Scientist: The target is starvation-inducible DNA-binding protein from Bacteroidota.

Target sequence: MKTNIGINEAGRKAVSDELAKLLADEFILYTKTRNAHWNIEGADFHTVHVFFESQYQQLEEVVDGVAERMRKIGHYAPATLTQFLQLTHLTEKLENGNNSQGYIKELLADHESIIMFLRGNITPFAEKYQDMGSSDYLTQLLETHEEMAWMLRAHLTK

Starting binder sequence: QSISDYSEDEQALMRSIRERQRERRELNGPEDPDERFQRYAAMSDQELLEVIRRQLGRPPPGQ

Here is the predicted structure of the unmutated complex.
Amino acid sequence: MKTNIGINEAGRKAVSDELAKLLADEFILYTKTRNAHWNIEGADFHTVHVFFESQYQQLEEVVDGVAERMRKIGHYAPATLTQFLQLTHLTEKLENGNNSQGYIKELLADHESIIMFLRGNITPFAEKYQDMGSSDYLTQLLETHEEMAWMLRAHLTK
Amino acid sequence: QSISDYSEDEQALMRSIRERQRERRELNGPEDPDERFQRYAAMSDQELLEVIRRQLGRPPPGQ
Repeated sequence: MKTNIGINEAGRKAVSDELAKLLADEFILYTKTRNAHWNIEGADFHTVHVFFESQYQQLEEVVDGVAERMRKIGHYAPATLTQFLQLTHLTEKLENGNNSQGYIKELLADHESIIMFLRGNITPFAEKYQDMGSSDYLTQLLETHEEMAWMLRAHLTK
Repeated sequence: QSISDYSEDEQALMRSIRERQRERRELNGPEDPDERFQRYAAMSDQELLEVIRRQLGRPPPGQ
């Protein structure tokens, strides 16, 4: 059955391709947040251990939502680690220690990279591809990531 | 405008983007199919920092 939702196949494909990149970024960020949760050390261990857990739980929901948005517009979601690594705009090769400041700075940069991606696609999704539903969805994710980034930034002193 | 006029967060995001650019060049060669990577690769560090500031919803320097 073809997806008949009022958006042509070229538009749905273009939106789907960008959502695949977003899904990869969200999954990499989720994994890096789990890494921070697993490997954190320091005097603030308990507080940030719990904080990182809350954030990867939110990201788990975001990952699922992005993949399901692709399904709703009639496309399969990429679901292999190889595909995610090929698509992601995020790097896993930054130097840091196992302390809260290092993890928080790295994760903050990743959230802000995703925020840039979302802002860059909100208008084109609505105007170029005629997909107001996906544009509105990205707007909701933008607010979510801005909140998560604020919570991370609040841990950085000076 | 000097690089140091941008916040540590903005500079860190730029460095993260530049590191990923190096990684993608290894994967895809000099002609990356992703339009955003091609655009960012063509920018100076200062140009990229301005894009970062604008895309994050911050006012220009000197406001």

Colleague: All the structures and binding effects we discuss are predicted, not measured.

Scientist: What happens with F37M and V51A in the binder?

Colleague: Computed binding goes up. Met37, in the second helix, rests against the target's His89 as Phe37 does, while Ala51, like Val51, only grazes the target's Met116. The binder's Arg36 also reaches His89 now. Neither replacement can be credited alone, and both carry forward.

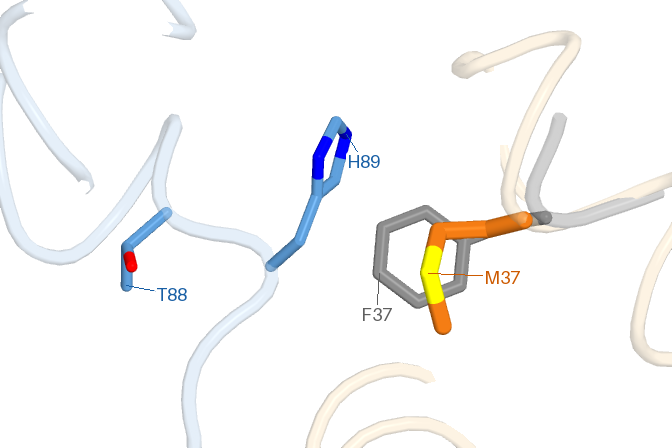
F37M near the target's Thr88 and His89, with the old side chain gray, the new one orange and target residues blue. In every panel, a dashed line is a polar contact in that particular model; the text goes by what most predictions agree on, which may be fewer bonds.

Scientist: And adding N28F?

Colleague: Computed binding rises again. Asn28, in the first helix, has no lasting partner, whereas the phenylalanine ring lies against the target's Gln86. That added surface probably outweighs the loss of the binder's Asp9 salt bridge to Arg153 and its Arg36 contact with His89. This becomes the best design so far.

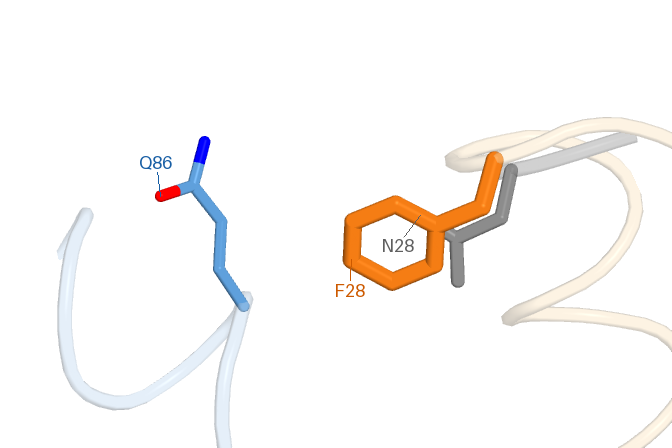
N28F beside the target's Gln86.

Scientist: What about S16R, in the same helix?

Colleague: Computed binding drops sharply. Ser16 just brushes the target's Thr91 and Asp110, and with arginine the binder has no reliable placement. A long, charged side chain may be hard to accommodate here.

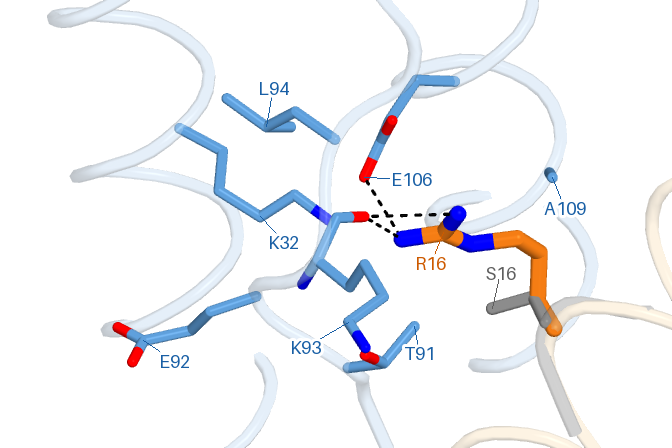
S16R with target residues including Thr91, Glu106 and Ala109.

Scientist: How does L13V fare?

Colleague: Computed binding holds about level. Leu13 lies against the target's Glu112 and Ser113, and the shorter valine meets Ala109 instead. It looks like an even trade, and Leu13 stays for now.

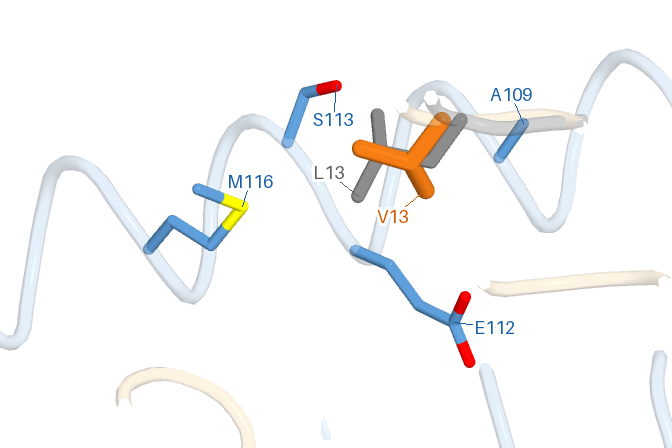
L13V with the target's Ala109, Glu112, Ser113 and Met116.

Scientist: What does R39A do?

Colleague: It sends computed binding far down, leaving the docking uncertain. Arg39, in the second helix, has no regular target partner, so contacts don't explain this. It might support the binder's own fold.

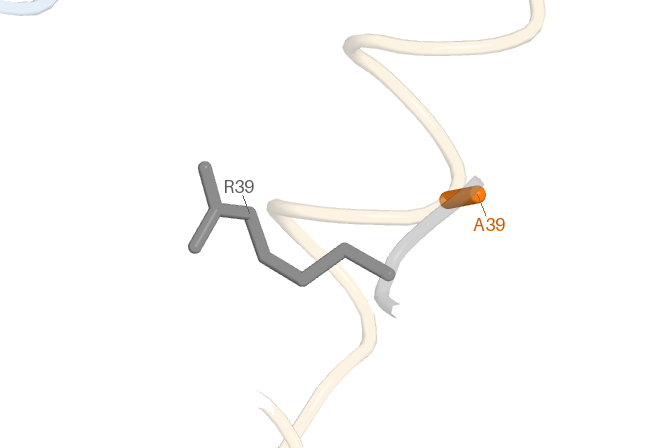
R39A, with no target residue near enough to draw.

Scientist: Suppose S16R comes with Q46I and Q55D.

Colleague: Computed binding falls steeply. Here Arg16 does find a place, touching the target's Thr91 and forming a salt bridge with Glu106. In the third helix, position 46 stays off the interface, and Asp55 keeps Gln55's contacts with the target's Met116 and Arg119. Arg16 is a suspect, given its result alone, but the other replacements may contribute.

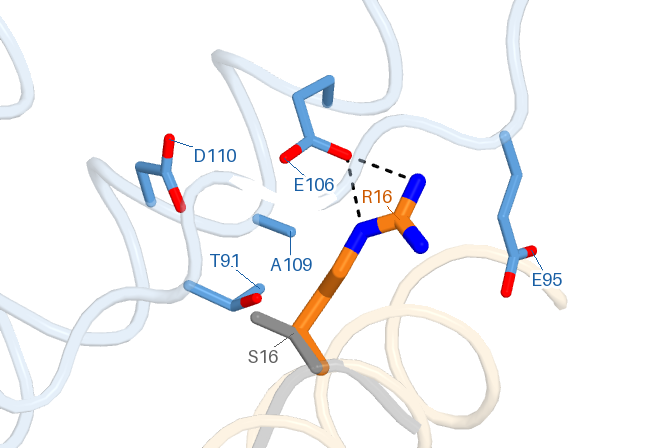
S16R with target residues including Thr91, Glu106 and Asp110.

Scientist: And E23L?

Colleague: There is a large fall in computed binding, with no dependable binding arrangement. Glu23, in the first helix, rests on the target's Thr91 and hydrogen-bonds to it. Leucine's side chain cannot make that bond, which may be the cause.

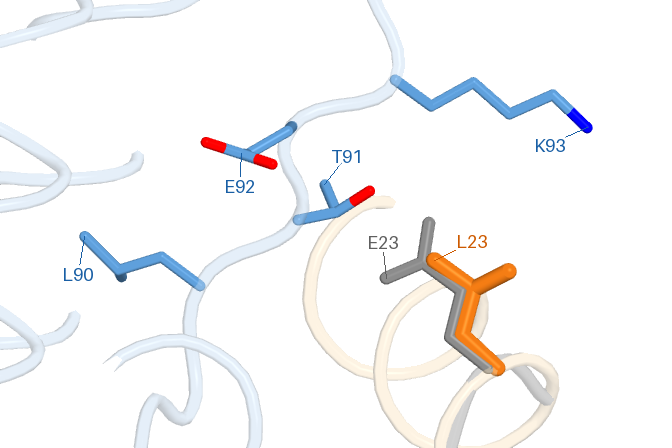
E23L, overlaid on the earlier design's pose, with the target's Leu90 through Lys93.

Scientist: What about a candidate with L13V, S16N and G62S?

Colleague: Computed binding goes up, making this the best design so far. Val13 again meets the target's Ala109, Asn16 settles against Thr91 more fully than serine, and position 62, in the tail, stays clear of the target. The binder's Gln55 and Leu56 gain hydrogen bonds to the Met116 backbone and Arg119, respectively. Since L13V alone is neutral, Asn16 is a plausible contributor, though it isn't isolated.

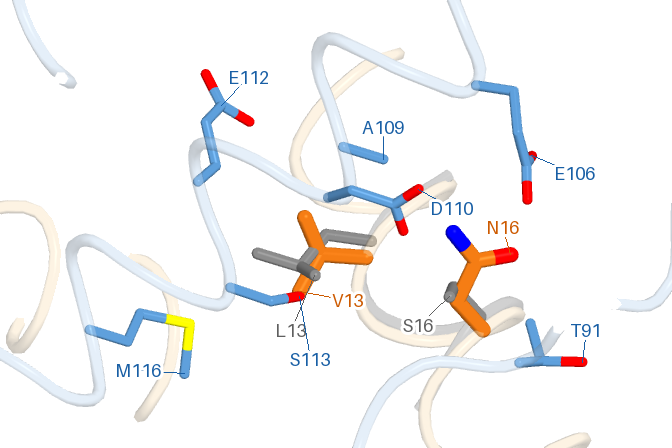
L13V and S16N with target residues including Thr91, Ala109 and Glu112.

Scientist: What follows from E23P?

Colleague: Computed binding goes down a long way, and the complex has no trustworthy arrangement. Like leucine, proline cannot supply Glu23's hydrogen bond to the target's Thr91, and it may also bend the helix.

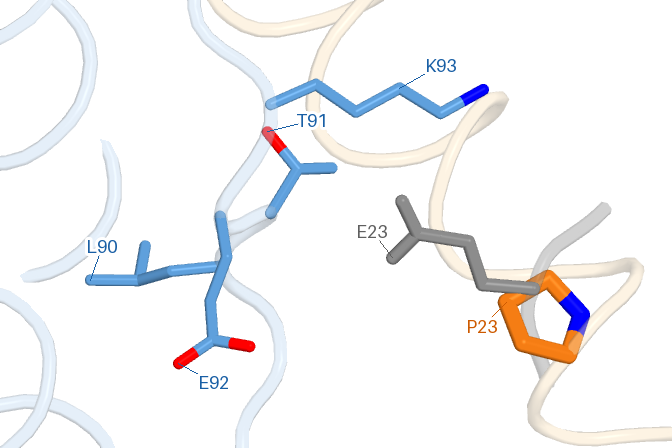
E23P near the target's Leu90 through Lys93.

Scientist: How about A12V with R36Y?

Colleague: The pair raises computed binding. Val12 sits against the target's Ala109, which alanine scarcely reaches. Tyr36 keeps Arg36's contact with Phe117 and adds hydrogen bonds to Glu18 and Asn121, as suits a ring with a polar tip. The binder's Glu8 also meets Lys105 and its Asn16 bonds to Glu106, though its Asp34 rests less on His89. Either replacement could be responsible, and both join the best design so far.

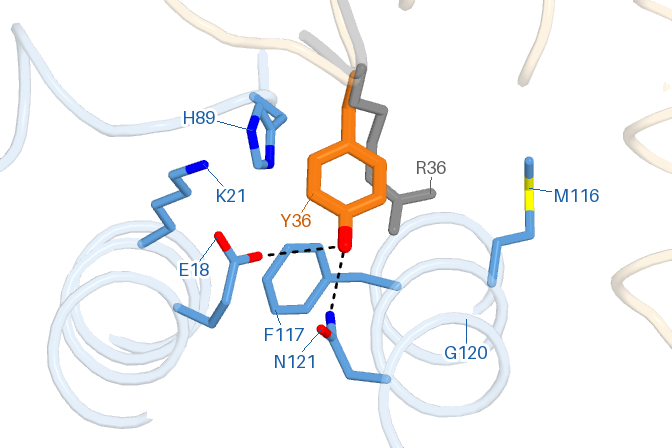
R36Y with target residues including Glu18, Phe117 and Asn121.

Scientist: The binder's Asp9 sits near the target's Glu112, a like charge. What does D9N do?

Colleague: Computed binding drops heavily. Asn9 removes the like charge, hydrogen-bonds to Glu112 and touches Leu108. Farther away, however, the binder loses its bonds from Tyr36 to Glu18, Gln55 to Met116 and Leu56 to Arg119. The local gain may come with a shift in how the whole binder sits.

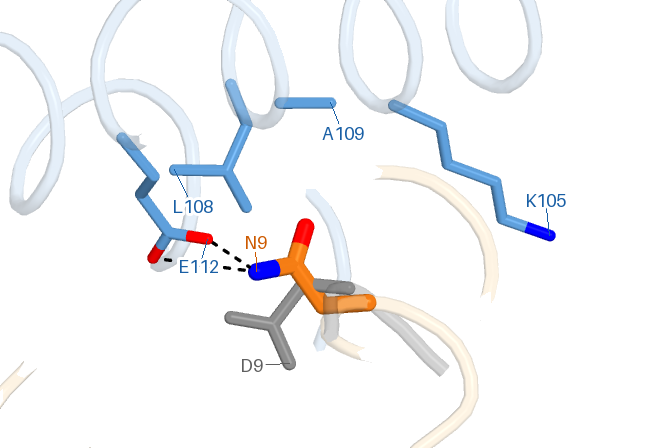
D9N with the target's Lys105, Leu108, Ala109 and Glu112.

Scientist: And D9S?

Colleague: Again computed binding is far lower. Serine also hydrogen-bonds to the target's Glu112, and the same distant bonds disappear. Aspartate seems to help hold the overall arrangement despite its charge.

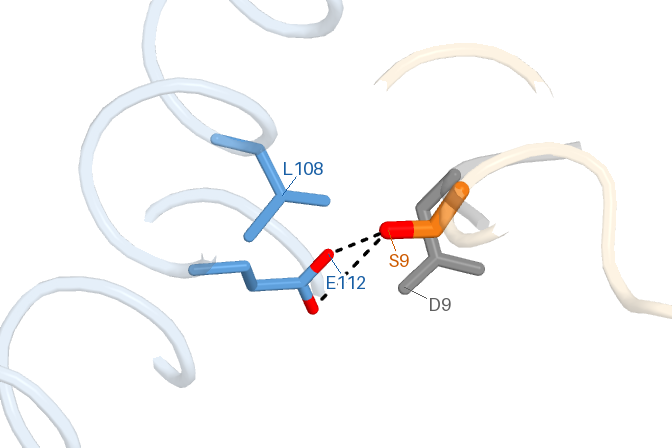
D9S with the target's Leu108 and Glu112.

Scientist: What about R58E, in the loop after the third helix?

Colleague: That lowers computed binding greatly. Arg58 forms a salt bridge with the target's Glu112, though it lies near the like-charged Arg153. Glu58 engages neither, and the Gln55 and Leu56 bonds gained earlier vanish. The salt bridge probably anchors this end of the binder.

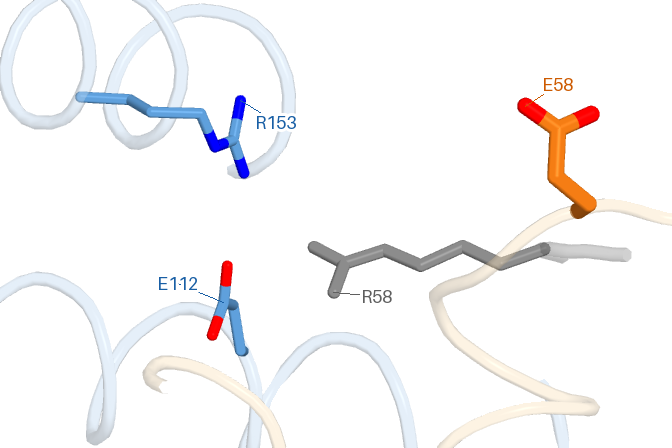
R58E with the target's Glu112 and Arg153.

Scientist: What comes of N16L with Y36F?

Colleague: Computed binding goes down. Leu16 touches the target's Thr91 and Glu106 but lacks asparagine's hydrogen bond. Phe36 lies against Phe117, Gly120 and Asn121, without the hydroxyl that bonds to Glu18 and Asn121. Contacts also reshuffle elsewhere, with the binder's Phe28 leaving Gln86. The missing polar groups are a likely cause, though their shares are unclear.

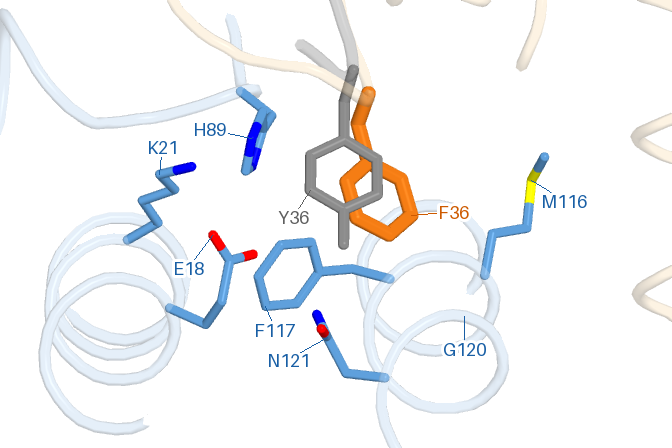
Y36F with target residues including Glu18, Phe117, Gly120 and Asn121.

Scientist: And D34Y with G57P?

Colleague: Computed binding plunges, and no clear pose emerges. Asp34, in the loop before the second helix, makes a salt bridge to the target's Lys21 and a hydrogen bond to His89. Gly57 only skims Arg119. Tyrosine removes the charge and proline restricts the backbone, so either could be responsible.

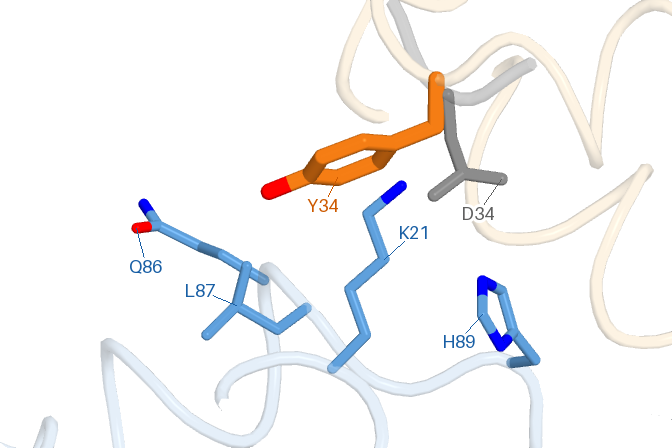
D34Y, overlaid on the earlier design's pose, with the target's Lys21, Gln86, Leu87 and His89.

Scientist: How do V12Y and E19D fare together?

Colleague: Computed binding declines. Tyr12 extends beyond the target's Ala109 to Lys105 and Glu106, bonding to Glu106 while the binder's Asn16 loses its own bond there. Glu19 rests on the target's Thr91 and Lys93, but the shorter Asp19 hardly reaches Thr91. Gln55's bond to Met116 goes too. Tyrosine's gains may simply be outweighed.

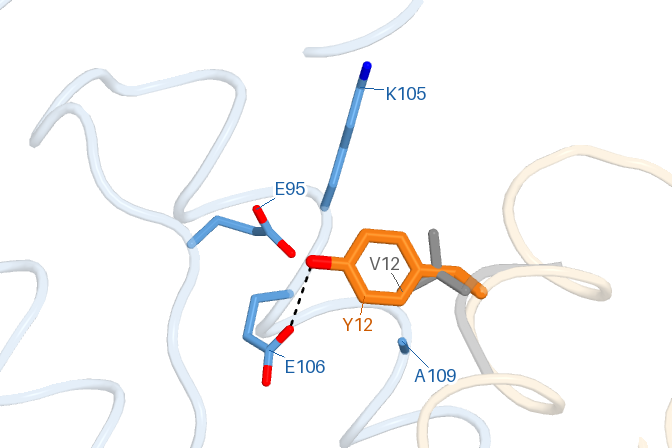
V12Y with the target's Glu95, Lys105, Glu106 and Ala109.

Scientist: What about V13A and Q55M?

Colleague: They bring a large drop in computed binding. Ala13 still touches the target's Ala109. Met55 lies against Met116 and Arg119 and keeps its backbone bond to Arg119, but lacks the amide that lets glutamine bond to Met116's backbone. The binder's Leu56 loses its hold on both residues, and Tyr36 releases Glu18. The missing amide may matter, though the smaller Ala13 could too.

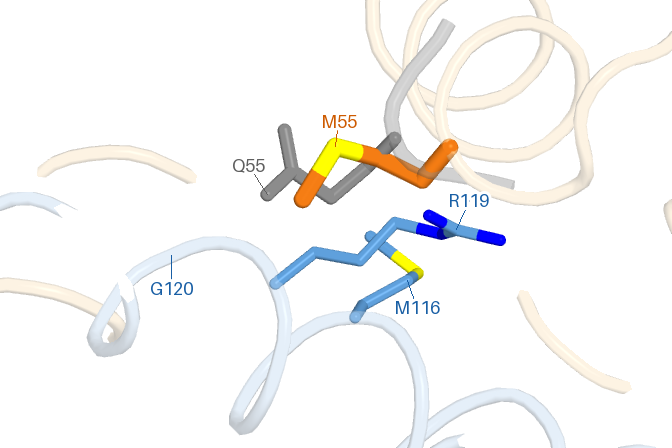
Q55M with the target's Met116, Arg119 and Gly120.

Scientist: And D34R?

Colleague: Computed binding goes down sharply. Arg34 forms a salt bridge with the target's Asp25, bonds to His89 and the backbones of Lys21 and Leu87, and touches Phe117. But the Lys21 salt bridge is gone, the binder's Arg20 loosens from Thr88 and Leu90, and its Tyr36 leaves Glu18. The new contacts seem to displace more valuable ones.

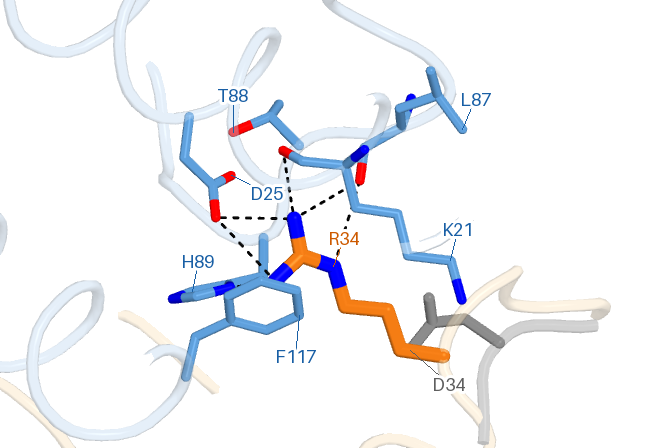
D34R with target residues including Lys21, Asp25, Leu87 and His89.

Scientist: What happens with E8D and I52Q?

Colleague: Computed binding ends up far lower. Glu8 forms a salt bridge with the target's Lys105, which the shorter aspartate fails to reach. Gln52 still touches Met116, but a polar amide probably suits that greasy side chain less than isoleucine does. The bonds from Tyr36 to Glu18, Gln55 to Met116 and Leu56 to Arg119 also go. Either replacement could be the cause.

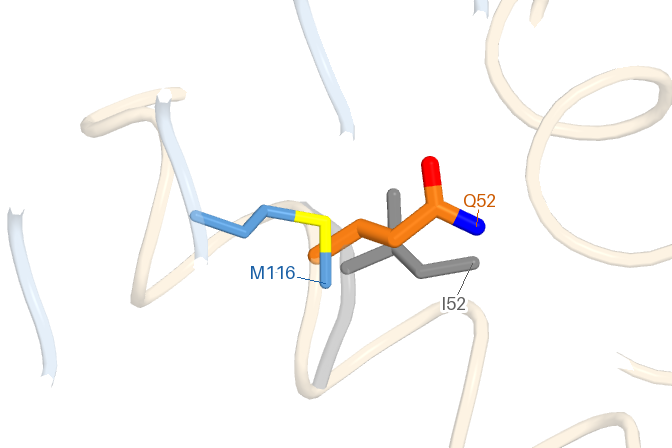
I52Q beside the target's Met116.

Scientist: Which design is best overall?

Colleague: The candidate combining A12V, L13V, S16N, N28F, R36Y, F37M, V51A and G62S. Its computed binding is far above the start's, and its interface is predicted with confidence.

Final sequence: QSISDYSEDEQVVMRNIRERQRERRELFGPEDPDEYMQRYAAMSDQELLEAIRRQLGRPPPSQ

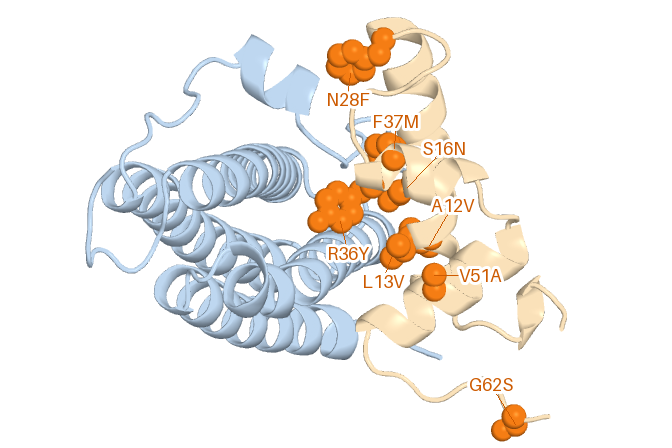
The final complex, with the target pale blue, the binder pale orange and side chains that differ from the start as orange spheres.

Scientist: So what does this target want from a binder?

Colleague: The predictions favor compact nonpolar contacts surrounded by well-placed polar groups. In the first helix, that means valines at 12 and 13 against the target's Ala109, Asn16 bonding to Glu106, and Phe28 on Gln86. Glu8 reaches Lys105, while Glu19 and Glu23 meet Thr91. Arg20 and Arg24 bond to the target's backbone between Leu85 and Leu90, though neither is varied here.

Further along, they favor an acidic Asp34 by the target's Lys21, Met37 on His89, and Tyr36 with its ring on Phe117 and its hydroxyl by Glu18 and Asn121. Ile52, Gln55 and Leu56 gather around the target's Met116, and a positive Arg58 pairs with Glu112.

They disfavor arginine at 16, leucine or proline at 23, and charge reversal at 34 or 58. Combinations that shorten the glutamates or strip out hydrogen-bonding groups also lower computed binding. Asp9 and Arg39 are worth keeping, although their own contacts don't show why. A new local contact is no guarantee of better predicted binding, especially when established bonds elsewhere give way.